# Side-chain substitutions in a nanobody against a DUF2087 protein

The target was a DUF2087 domain-containing protein, represented by a sequence that may cover just one domain: MTEKPLTHKQALAAVIQALGGSWDTERAMLALRVAGYWPPDDEAAGKEARRNLRELADDGLIVRPESDQAVYRLA

The site was a largely helical surface flanked by loops, and the binder was a nanobody (VHH) with this starting sequence: QGQLVESGGGLVQPGGSLRLSCADAGSTFRGILLGWYRQAPGKERELVARIGFSGNTYYADFVKGRFTISRDNAKSTLYLQMNSLKPEDTAMYYCAKEVFGRDGSAYDYWGQGTRVTVSA

Backbone model:
């Protein structure tokens, strides 16, 4: 067990798995804030949230059911 | 929901220590941000420290390494270890949590507070 905080990706994955439902950038930004991460501004927060959502989708944890919407859900 | 109950406050001499506890702070992995706030007489409530569900922490500048926030998820308890206490630390101390809901919103809950008095 590590002594360091979860990474952004790990924290986001944990909340998505616990709560389910649909995940857009705004919801992911809020989840990271509640995880304890405080980016310098909303633009930085949005970029980090989108990056982590894309990475989780690449890992196969989440999918975009509608290809024309930036909304994810558990695979 | 859940009711936050603080304890551990009291009267202590300058330089002393107290450990505040907050029961029912969070037992689920539903995304909970926990914090300690304080309010001195005639002053506005101010953040002391907070800890996210990731384990990441933040401290107000006035803490200057004297306080440590921690959580025990198995016991659903939040702690604030306060060392090197000063008279200006005299205040009512509140536990708070922000819970990330299924609807994508966050909800705030507050305890009733525990009084800390630092005087000779």
């Amino acid at each position: 067990m590590t002594e360091k905080p979860l990474t952004h990706k790990q924290a986001l994955a944990a909340v998505i798995q616990a709560l389910g439902g649909s995940w857009d950038t705004e919801r992911a930004m809020l989840a990271l804030r509640v995880a304890g991460y405080w980016p310098p501004d909303d633009e930085a927060a949005g970029k980090e949230a989108r990056r982590n959502l894309r990475e989780l989708a690449d890992d196969g944890l989440i999918v975009r059911p509608e290809s024309d919407q930036a909304v994810y859900r558990l695979a | 929901q859940g009711q936050l109950v603080e304890s551990g406050g009291g009267l202590v001499q300058p330089g002393g220590s107290l450990r505040l506890s907050c029961a029912d702070a969070g037992s689920t992995f539903r995304g909970i941000l926990l914090g300690w706030y304080r309010q001195a007489p005639g002053k506005e409530r101010e953040l002391v420290a907070r800890i996210g569900f990731s384990g990441n922490t933040y401290y107000a500048d006035f803490v200057k390494g004297r306080f440590t926030i921690s959580r025990d998820n198995a016991k659903s308890t939040l702690y604030l270890q306060m060392n090197s206490l000063k008279p200006e630390d005299t205040a009512m101390y509140y536990c708070a949590k922000e819970v990330f809901g299924r609807d994508g919103s966050a909800y705030d809950y507050w305890g009733q507070g525990t009084r800390v008095t630092v005087s000779a």

On the target, the helices supplied nonpolar residues such as Val15, Leu19, Leu30 and Val34, several alanines, and the positively charged Arg27 and Arg33. The loops added Pro5, Leu6, Gly36 and Trp38. Numbering runs sequentially along each chain and follows no antibody scheme.

All structures and changes in binding described here were computed, and none was measured. Each variant was compared with its parent sequence, the best design up to that point.

## 1. Ala106Ser

With Ala106Ser, in the binder's third binding loop (CDR3), predicted affinity probably fell. Serine adds a hydroxyl to a small nonpolar side chain, but neither design could be placed reliably on the target, so no contact explained the difference. The starting design remained the parent sequence.

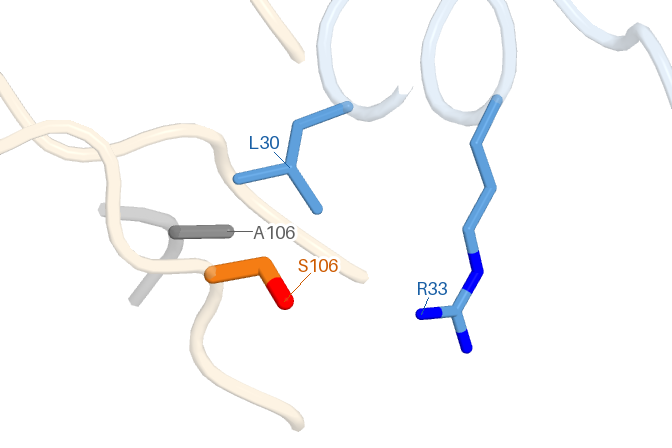
Ala106Ser is shown with target Leu30 and Arg33, with the old side chain in gray, the new one in orange and target residues in blue. Throughout, dashed lines are the polar contacts of just the one model drawn; some don't hold up in repeat predictions, and the text doesn't count them.

## 2. Phe53Arg

Phe53Arg, in CDR2, lowered predicted affinity. An aromatic ring gave way to a flexible, positively charged side chain. The binding geometry was uncertain both before and after, which left the structural cause open, and Phe53 stayed.

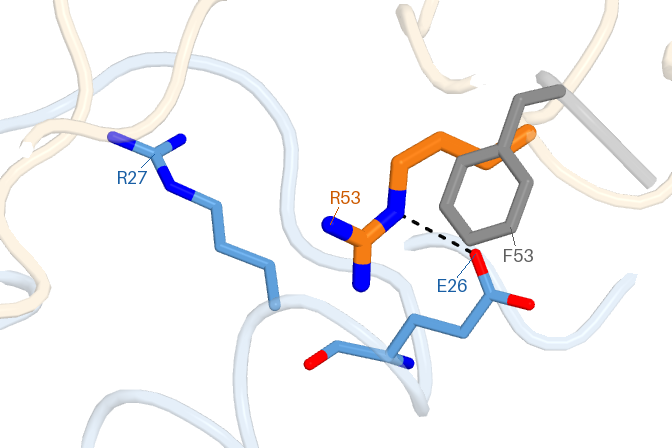
Phe53Arg is shown with target Glu26 and Arg27, with the old binder laid onto the new pose.

## 3. Tyr58Glu

Tyr58Glu, also in CDR2, raised predicted affinity sharply. Where the parent sequence had no dependable placement, this variant had a defined one, with Glu58 against target Trp38. A smaller, acidic side chain may have fitted better at a site bearing arginines, although Glu58 showed no salt bridge. The variant became the parent sequence.

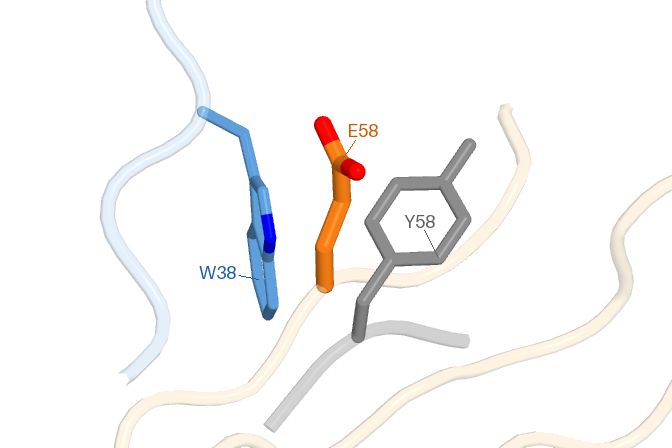
Tyr58Glu is shown with target Trp38.

## 4. Phe100Leu

After Phe100Leu, in CDR3, predicted affinity rose by a wide margin. Phenylalanine had touched target Val15, Leu19, Trp23, Arg27, Leu30, Ala31 and Val34. Leucine kept only Val15, Leu30, Ala31 and Val34, but the backbone of binder Gly101 gained a hydrogen bond to target Arg27.

The smaller side chain plausibly let the loop settle against the helices, so a longer list of contacts need not mean a better fit. Leu100 was carried forward.

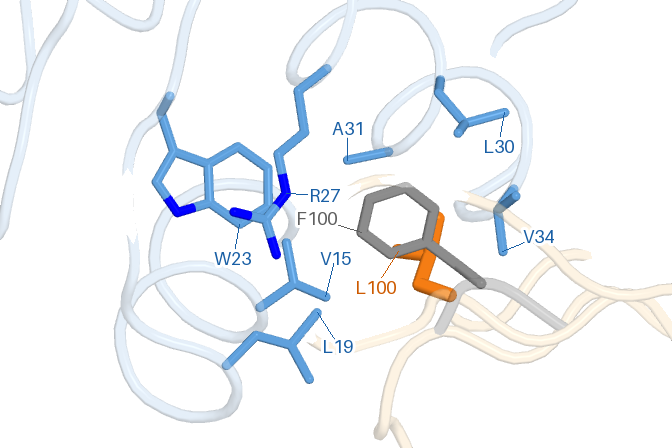
Phe100Leu is shown among target Val15, Leu19, Trp23, Arg27, Leu30, Ala31 and Val34.

## 5. Leu33Ala

Leu33Ala, in CDR1, brought a steep fall in predicted affinity. Leucine had rested on target Val34 and Trp38. Alanine still touched Trp38, but met Val34 through a backbone hydrogen bond instead.

Although binder Phe53 gained contact with target Leu6, CDR3 lost ground. Gly101 gave up its bond to target Arg27, and Arg102 let go of target Ala18 and Leu19. Leu33, which may have helped seat the neighbouring loop, was retained.

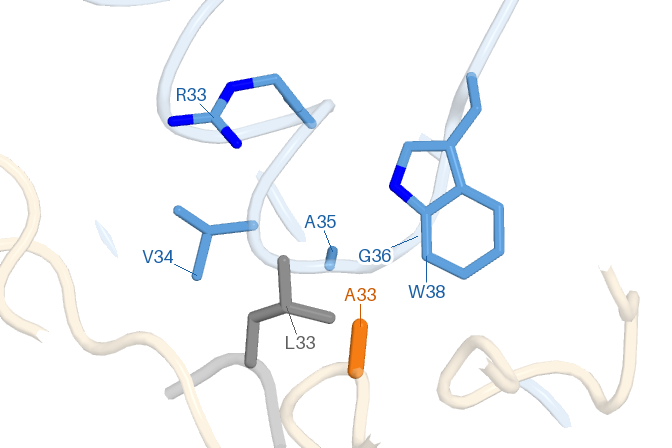
Binder Leu33Ala is shown with target Arg33, Val34, Ala35, Gly36 and Trp38.

## 6. Ala106Val

Ala106Val left predicted affinity about where it was. Either residue at this CDR3 position touched target Leu30. With valine, however, binder Glu98 lost its packing against target Val34, and Leu100 drew away from target Leu30 and Val34. The added bulk seemed to rearrange the packing without improving it, and the parent sequence kept alanine.

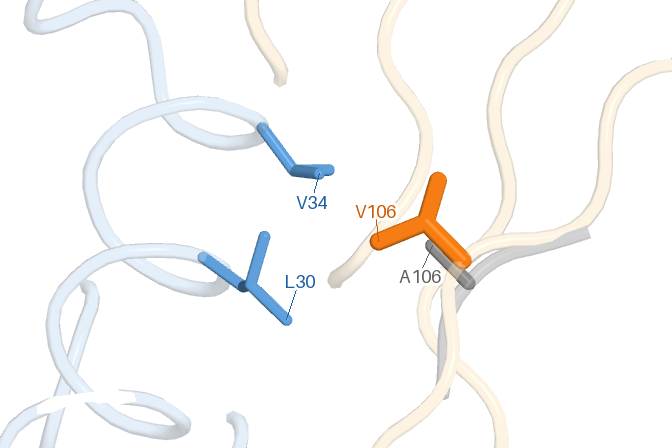
Ala106Val is shown with target Leu30 and Val34.

## 7. Phe53Ile

With Phe53Ile, predicted affinity dropped heavily. In the parent sequence, Phe53 lay across target Ala11, Val15, Val34 and Ala35, and its backbone hydrogen-bonded to those of Val34 and Ala35. The variant could not be positioned with confidence. Isoleucine is also hydrophobic, so the ring's shape and reach probably mattered. Phenylalanine stayed.

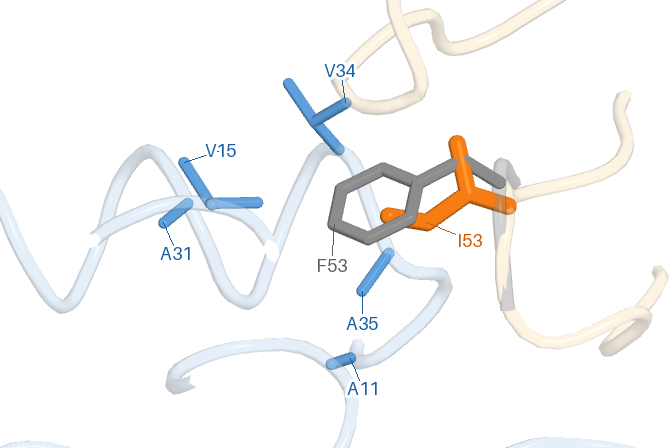
Phe53Ile is shown with target Ala11, Val15, Ala31, Val34 and Ala35.

## 8. Glu98Ala

Glu98Ala, in CDR3, lowered predicted affinity greatly. Glutamate had formed a salt bridge with target Arg33 and leaned on Val34, whereas alanine only grazed Val34. Losing the charge pair was the likeliest cause, with reduced packing perhaps adding to it. The substitution was discarded.

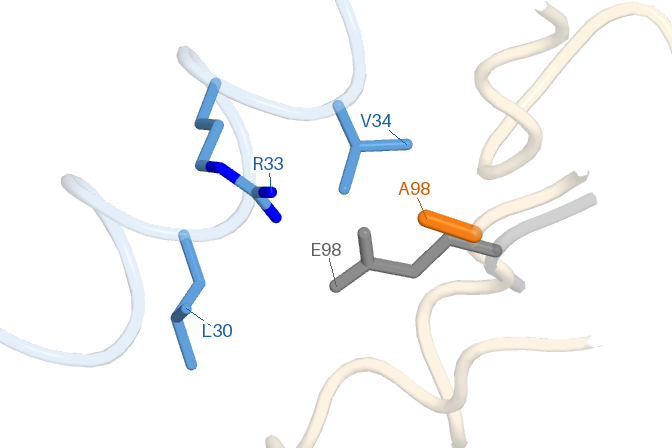
Glu98Ala is shown with target Leu30, Arg33 and Val34.

## 9. Gly31Leu

With Gly31Leu, in CDR1, predicted affinity rose. Glycine, having no side chain, had made only glancing contact with target Val15 and Val34. Leucine reached onto target Ala14 and Val15, and binder Phe53 gained contact with target Leu6. Covering more nonpolar surface probably accounted for the gain, and Leu31 joined the parent sequence.

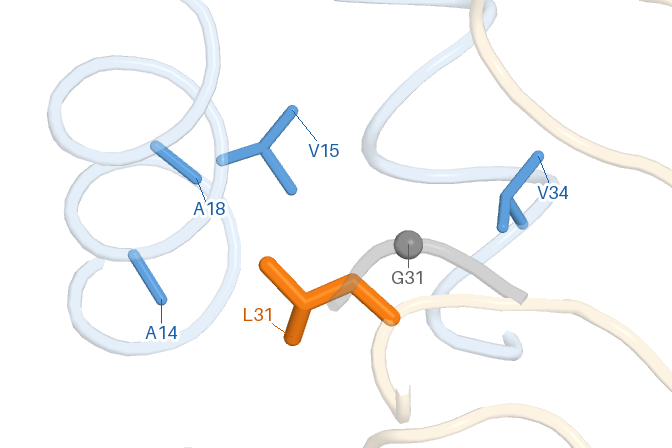
Gly31Leu is shown with target Ala14, Val15, Ala18 and Val34.

## 10. Asn56Gln

Asn56Gln, in CDR2, made little difference to predicted affinity. Asparagine had touched target Gly36 and hydrogen-bonded to its backbone. Glutamine, longer by a methylene group, kept the contact without the bond. That bond may have been worth little, as often happens where water can substitute. The parent sequence was unchanged.

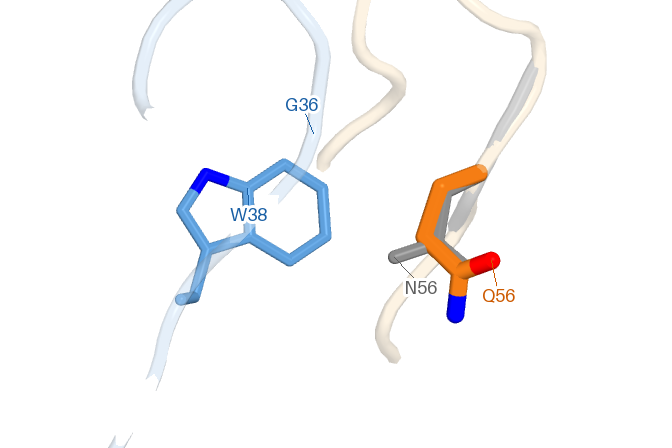
Asn56Gln is shown with target Gly36 and Trp38.

## 11. Phe53Leu

Phe53Leu sent predicted affinity far down. The backbone hydrogen bonds to target Val34 and Ala35 survived, but the packing against Leu6, Ala11, Val15, Val34 and Ala35 disappeared. Binder Leu31 also lost target Ala14. Backbone pairing apparently could not make up for the missing ring, and Phe53 was kept.

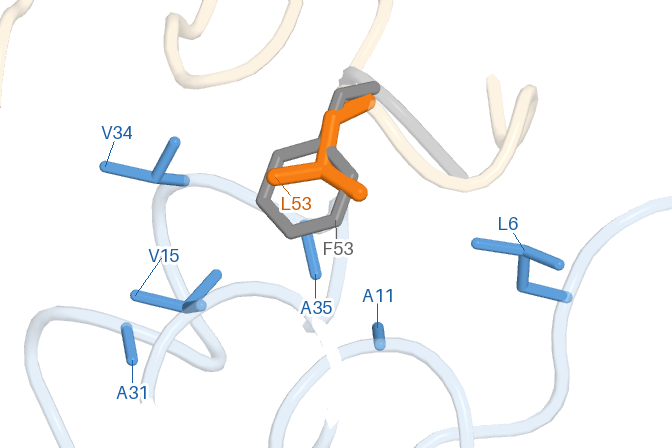
Phe53Leu is shown with target Leu6, Ala11, Val15, Ala31, Val34 and Ala35.

## 12. Gly52Val

After Gly52Val, in CDR2, predicted affinity fell steeply. Glycine had just brushed target Val34, Ala35, Gly36 and Trp38, and the variant had no reliable binding geometry. Light contact need not mean spare room: valine may have crowded this stretch of the target or strained a backbone shape that glycine permits. Glycine remained.

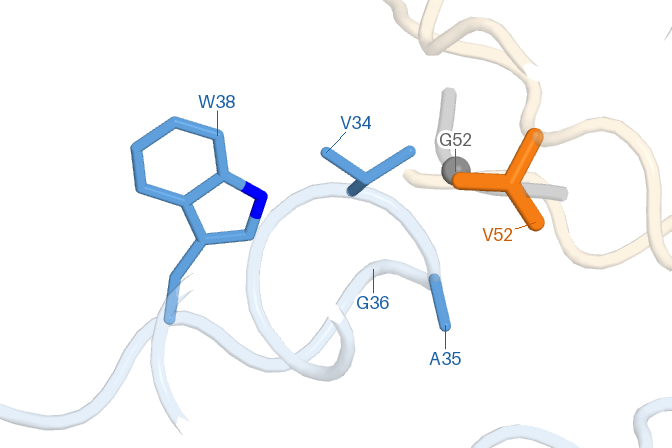
Gly52Val is shown with target Val34, Ala35, Gly36 and Trp38.

## 13. Leu33Asp

Leu33Asp produced a large fall in predicted affinity. Leucine had covered target Val34 and Trp38, while the aspartate variant found no convincing placement. Burying a short, charged side chain against those nonpolar groups would cost it its surrounding water, a likely reason for the decline. Leucine stayed in the parent sequence.

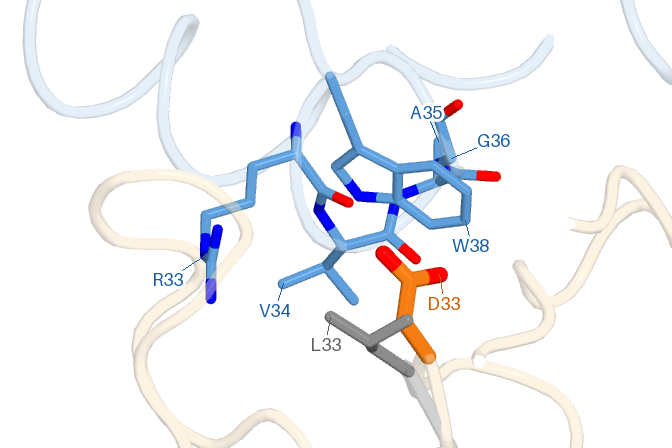
Binder Leu33Asp is shown with target Arg33, Val34, Ala35, Gly36 and Trp38, with the variant laid onto the earlier design's pose.

## 14. Leu33Thr

With Leu33Thr, predicted affinity fell. Threonine still touched target Val34 and added a hydrogen bond to its backbone, but no longer reached Trp38. A close approach between the positive charges of binder Arg50 and target Arg33 also disappeared. Neither apparent benefit seemed to repay the lost packing, and the variant was set aside.

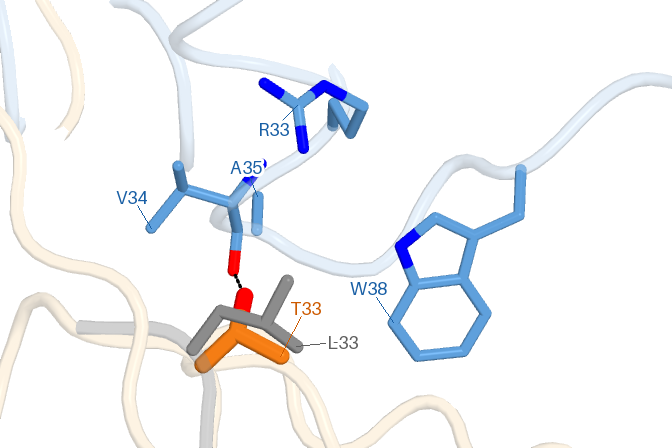
Binder Leu33Thr is shown with target Arg33, Val34, Ala35 and Trp38.

## 15. Gly52Met

Gly52Met cut predicted affinity severely. Glycine's light contact with target Val34, Ala35, Gly36 and Trp38 gave way to an uncertain placement of the binder. Methionine is flexible and unbranched, so valine's branching was unlikely to be the whole problem, and the position probably lacked room for either. Gly52 was retained.

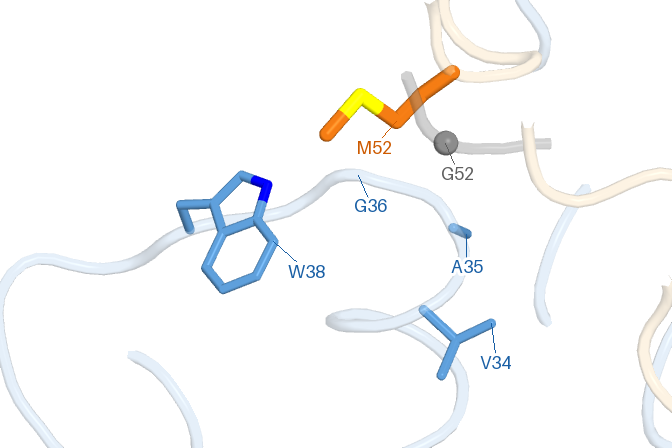
Gly52Met is shown with target Val34, Ala35, Gly36 and Trp38.

## 16. Leu33Arg

Leu33Arg lowered predicted affinity. Arginine lay against target Val34 and Trp38 as leucine had, and binder Arg50 was no longer close to target Arg33, so the contacts alone did not explain the fall. Perhaps arginine's hydrocarbon stem partly imitated leucine while its charged tip was harder to accommodate. The substitution was not kept.

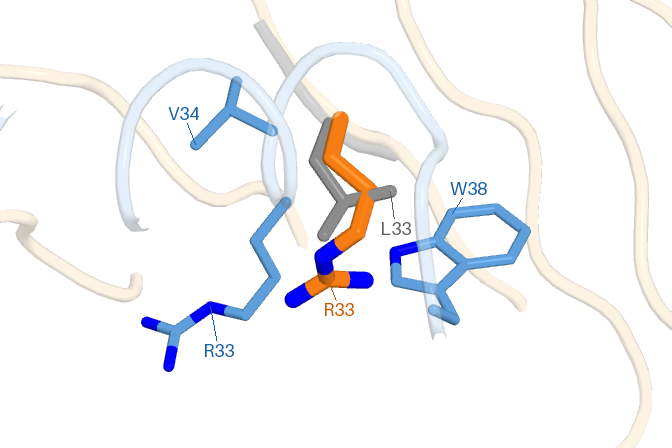
Binder Leu33Arg is shown with target Arg33, Val34 and Trp38.

## 17. Arg50Leu

With Arg50Leu, in CDR2, predicted affinity plunged. Arg50 had sat near the like charge of target Arg33, but it had also packed against Trp38, and the leucine variant could not be placed reliably. Arginine's long reach and flat end group may have been worth more than the repulsion cost. It remained in the parent sequence.

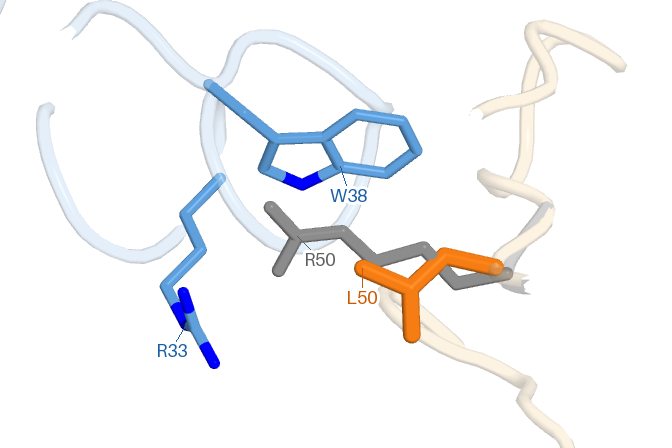
Arg50Leu is shown with target Arg33 and Trp38, with the variant laid onto the earlier design's pose.

## 18. Phe53Val

Phe53Val led to a sharp drop in predicted affinity. Valine preserved the backbone bonds and packing at target Val34 and Ala35, but fell short of Leu6, Ala11 and Val15. Binder Leu31 lost target Ala14, while Glu98 and Leu100 lost their packing on target Val34. The ring seemed to support contacts in the other loops too, and it was kept.

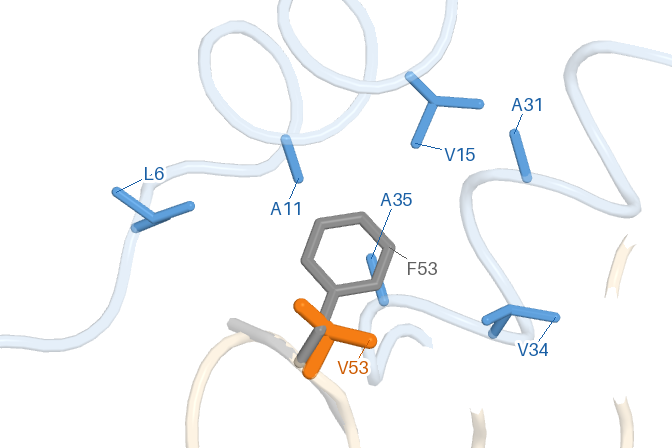
Phe53Val is shown with target Leu6, Ala11, Val15, Ala31, Val34 and Ala35.

## 19. Arg102Phe

After Arg102Phe, in CDR3, predicted affinity held roughly steady. Phenylalanine gave up arginine's hydrogen bonds to the backbone of target Ala18 and Leu19. It kept both the packing on Leu19 and the bond from its own backbone to target Arg27, which suggested that these shared features mattered more. The parent sequence retained Arg102.

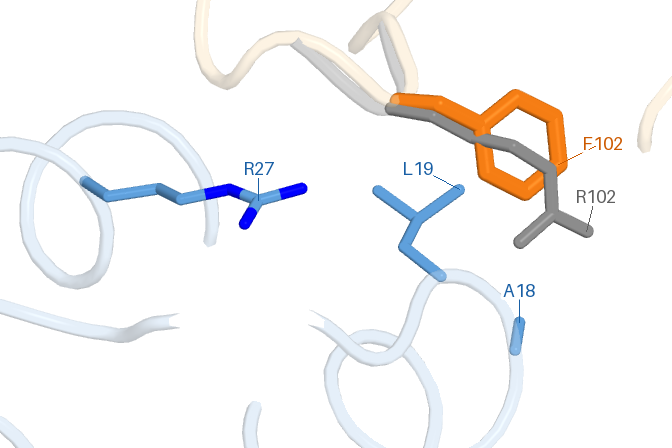
Arg102Phe is shown with target Ala18, Leu19 and Arg27.

## The resulting design and the target's preferences

The best design overall carried Gly31Leu/Tyr58Glu/Phe100Leu. Its predicted affinity was far above that of the starting design, and its interface was modelled with confidence.

Its sequence was: QGQLVESGGGLVQPGGSLRLSCADAGSTFRLILLGWYRQAPGKERELVARIGFSGNTEYADFVKGRFTISRDNAKSTLYLQMNSLKPEDTAMYYCAKEVLGRDGSAYDYWGQGTRVTVSA

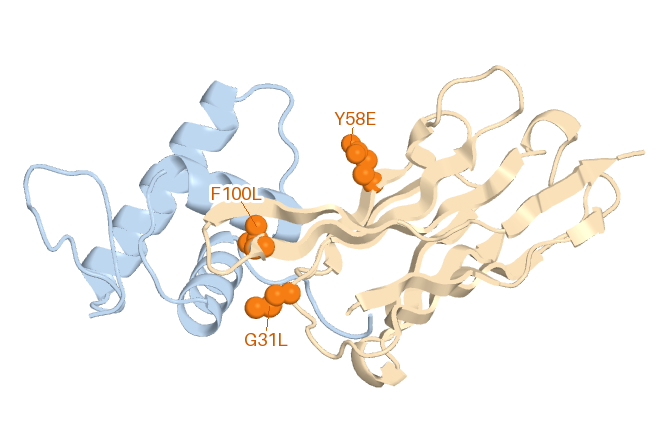
The whole final complex is shown with the target in pale blue, the binder in pale orange and the side chains changed by Gly31Leu/Tyr58Glu/Phe100Leu as orange spheres.

The predictions favored a binder that covered the nonpolar surface around target Val15 and Val34 with well-fitted hydrophobic side chains. Binder position 53 called for phenylalanine, whose ring reached from target Leu6 to Ala35 while its backbone paired with the target's. Leucine was preferred at binder position 31 against target Ala14 and Val15, at 33 against Val34 and Trp38, and at 100 against Leu30, Ala31 and Val34.

Around that core, the predictions favored binder Glu98 paired with target Arg33, binder Arg50 and Glu58 against target Trp38, and glycine at binder position 52. Backbone hydrogen bonds also joined binder Gly101 and Arg102 to target Arg27, and binder Ser54, which was never varied, to target Leu6 and Ala35. Binder positions 56, 102 and 106 were more forgiving, accepting glutamine, phenylalanine and valine respectively with little change.

The predictions argued against aliphatic or charged replacements for the binder's Phe53, bulk at 52, a small, polar or charged residue at 33, and the loss of the acid at 98. They also disfavored the original aromatic residues at 58 and 100, and trading Arg50 for leucine despite the like charge nearby. Predicted affinity for this target appeared to depend on the size and shape of each side chain as well as on its hydrophobicity or charge.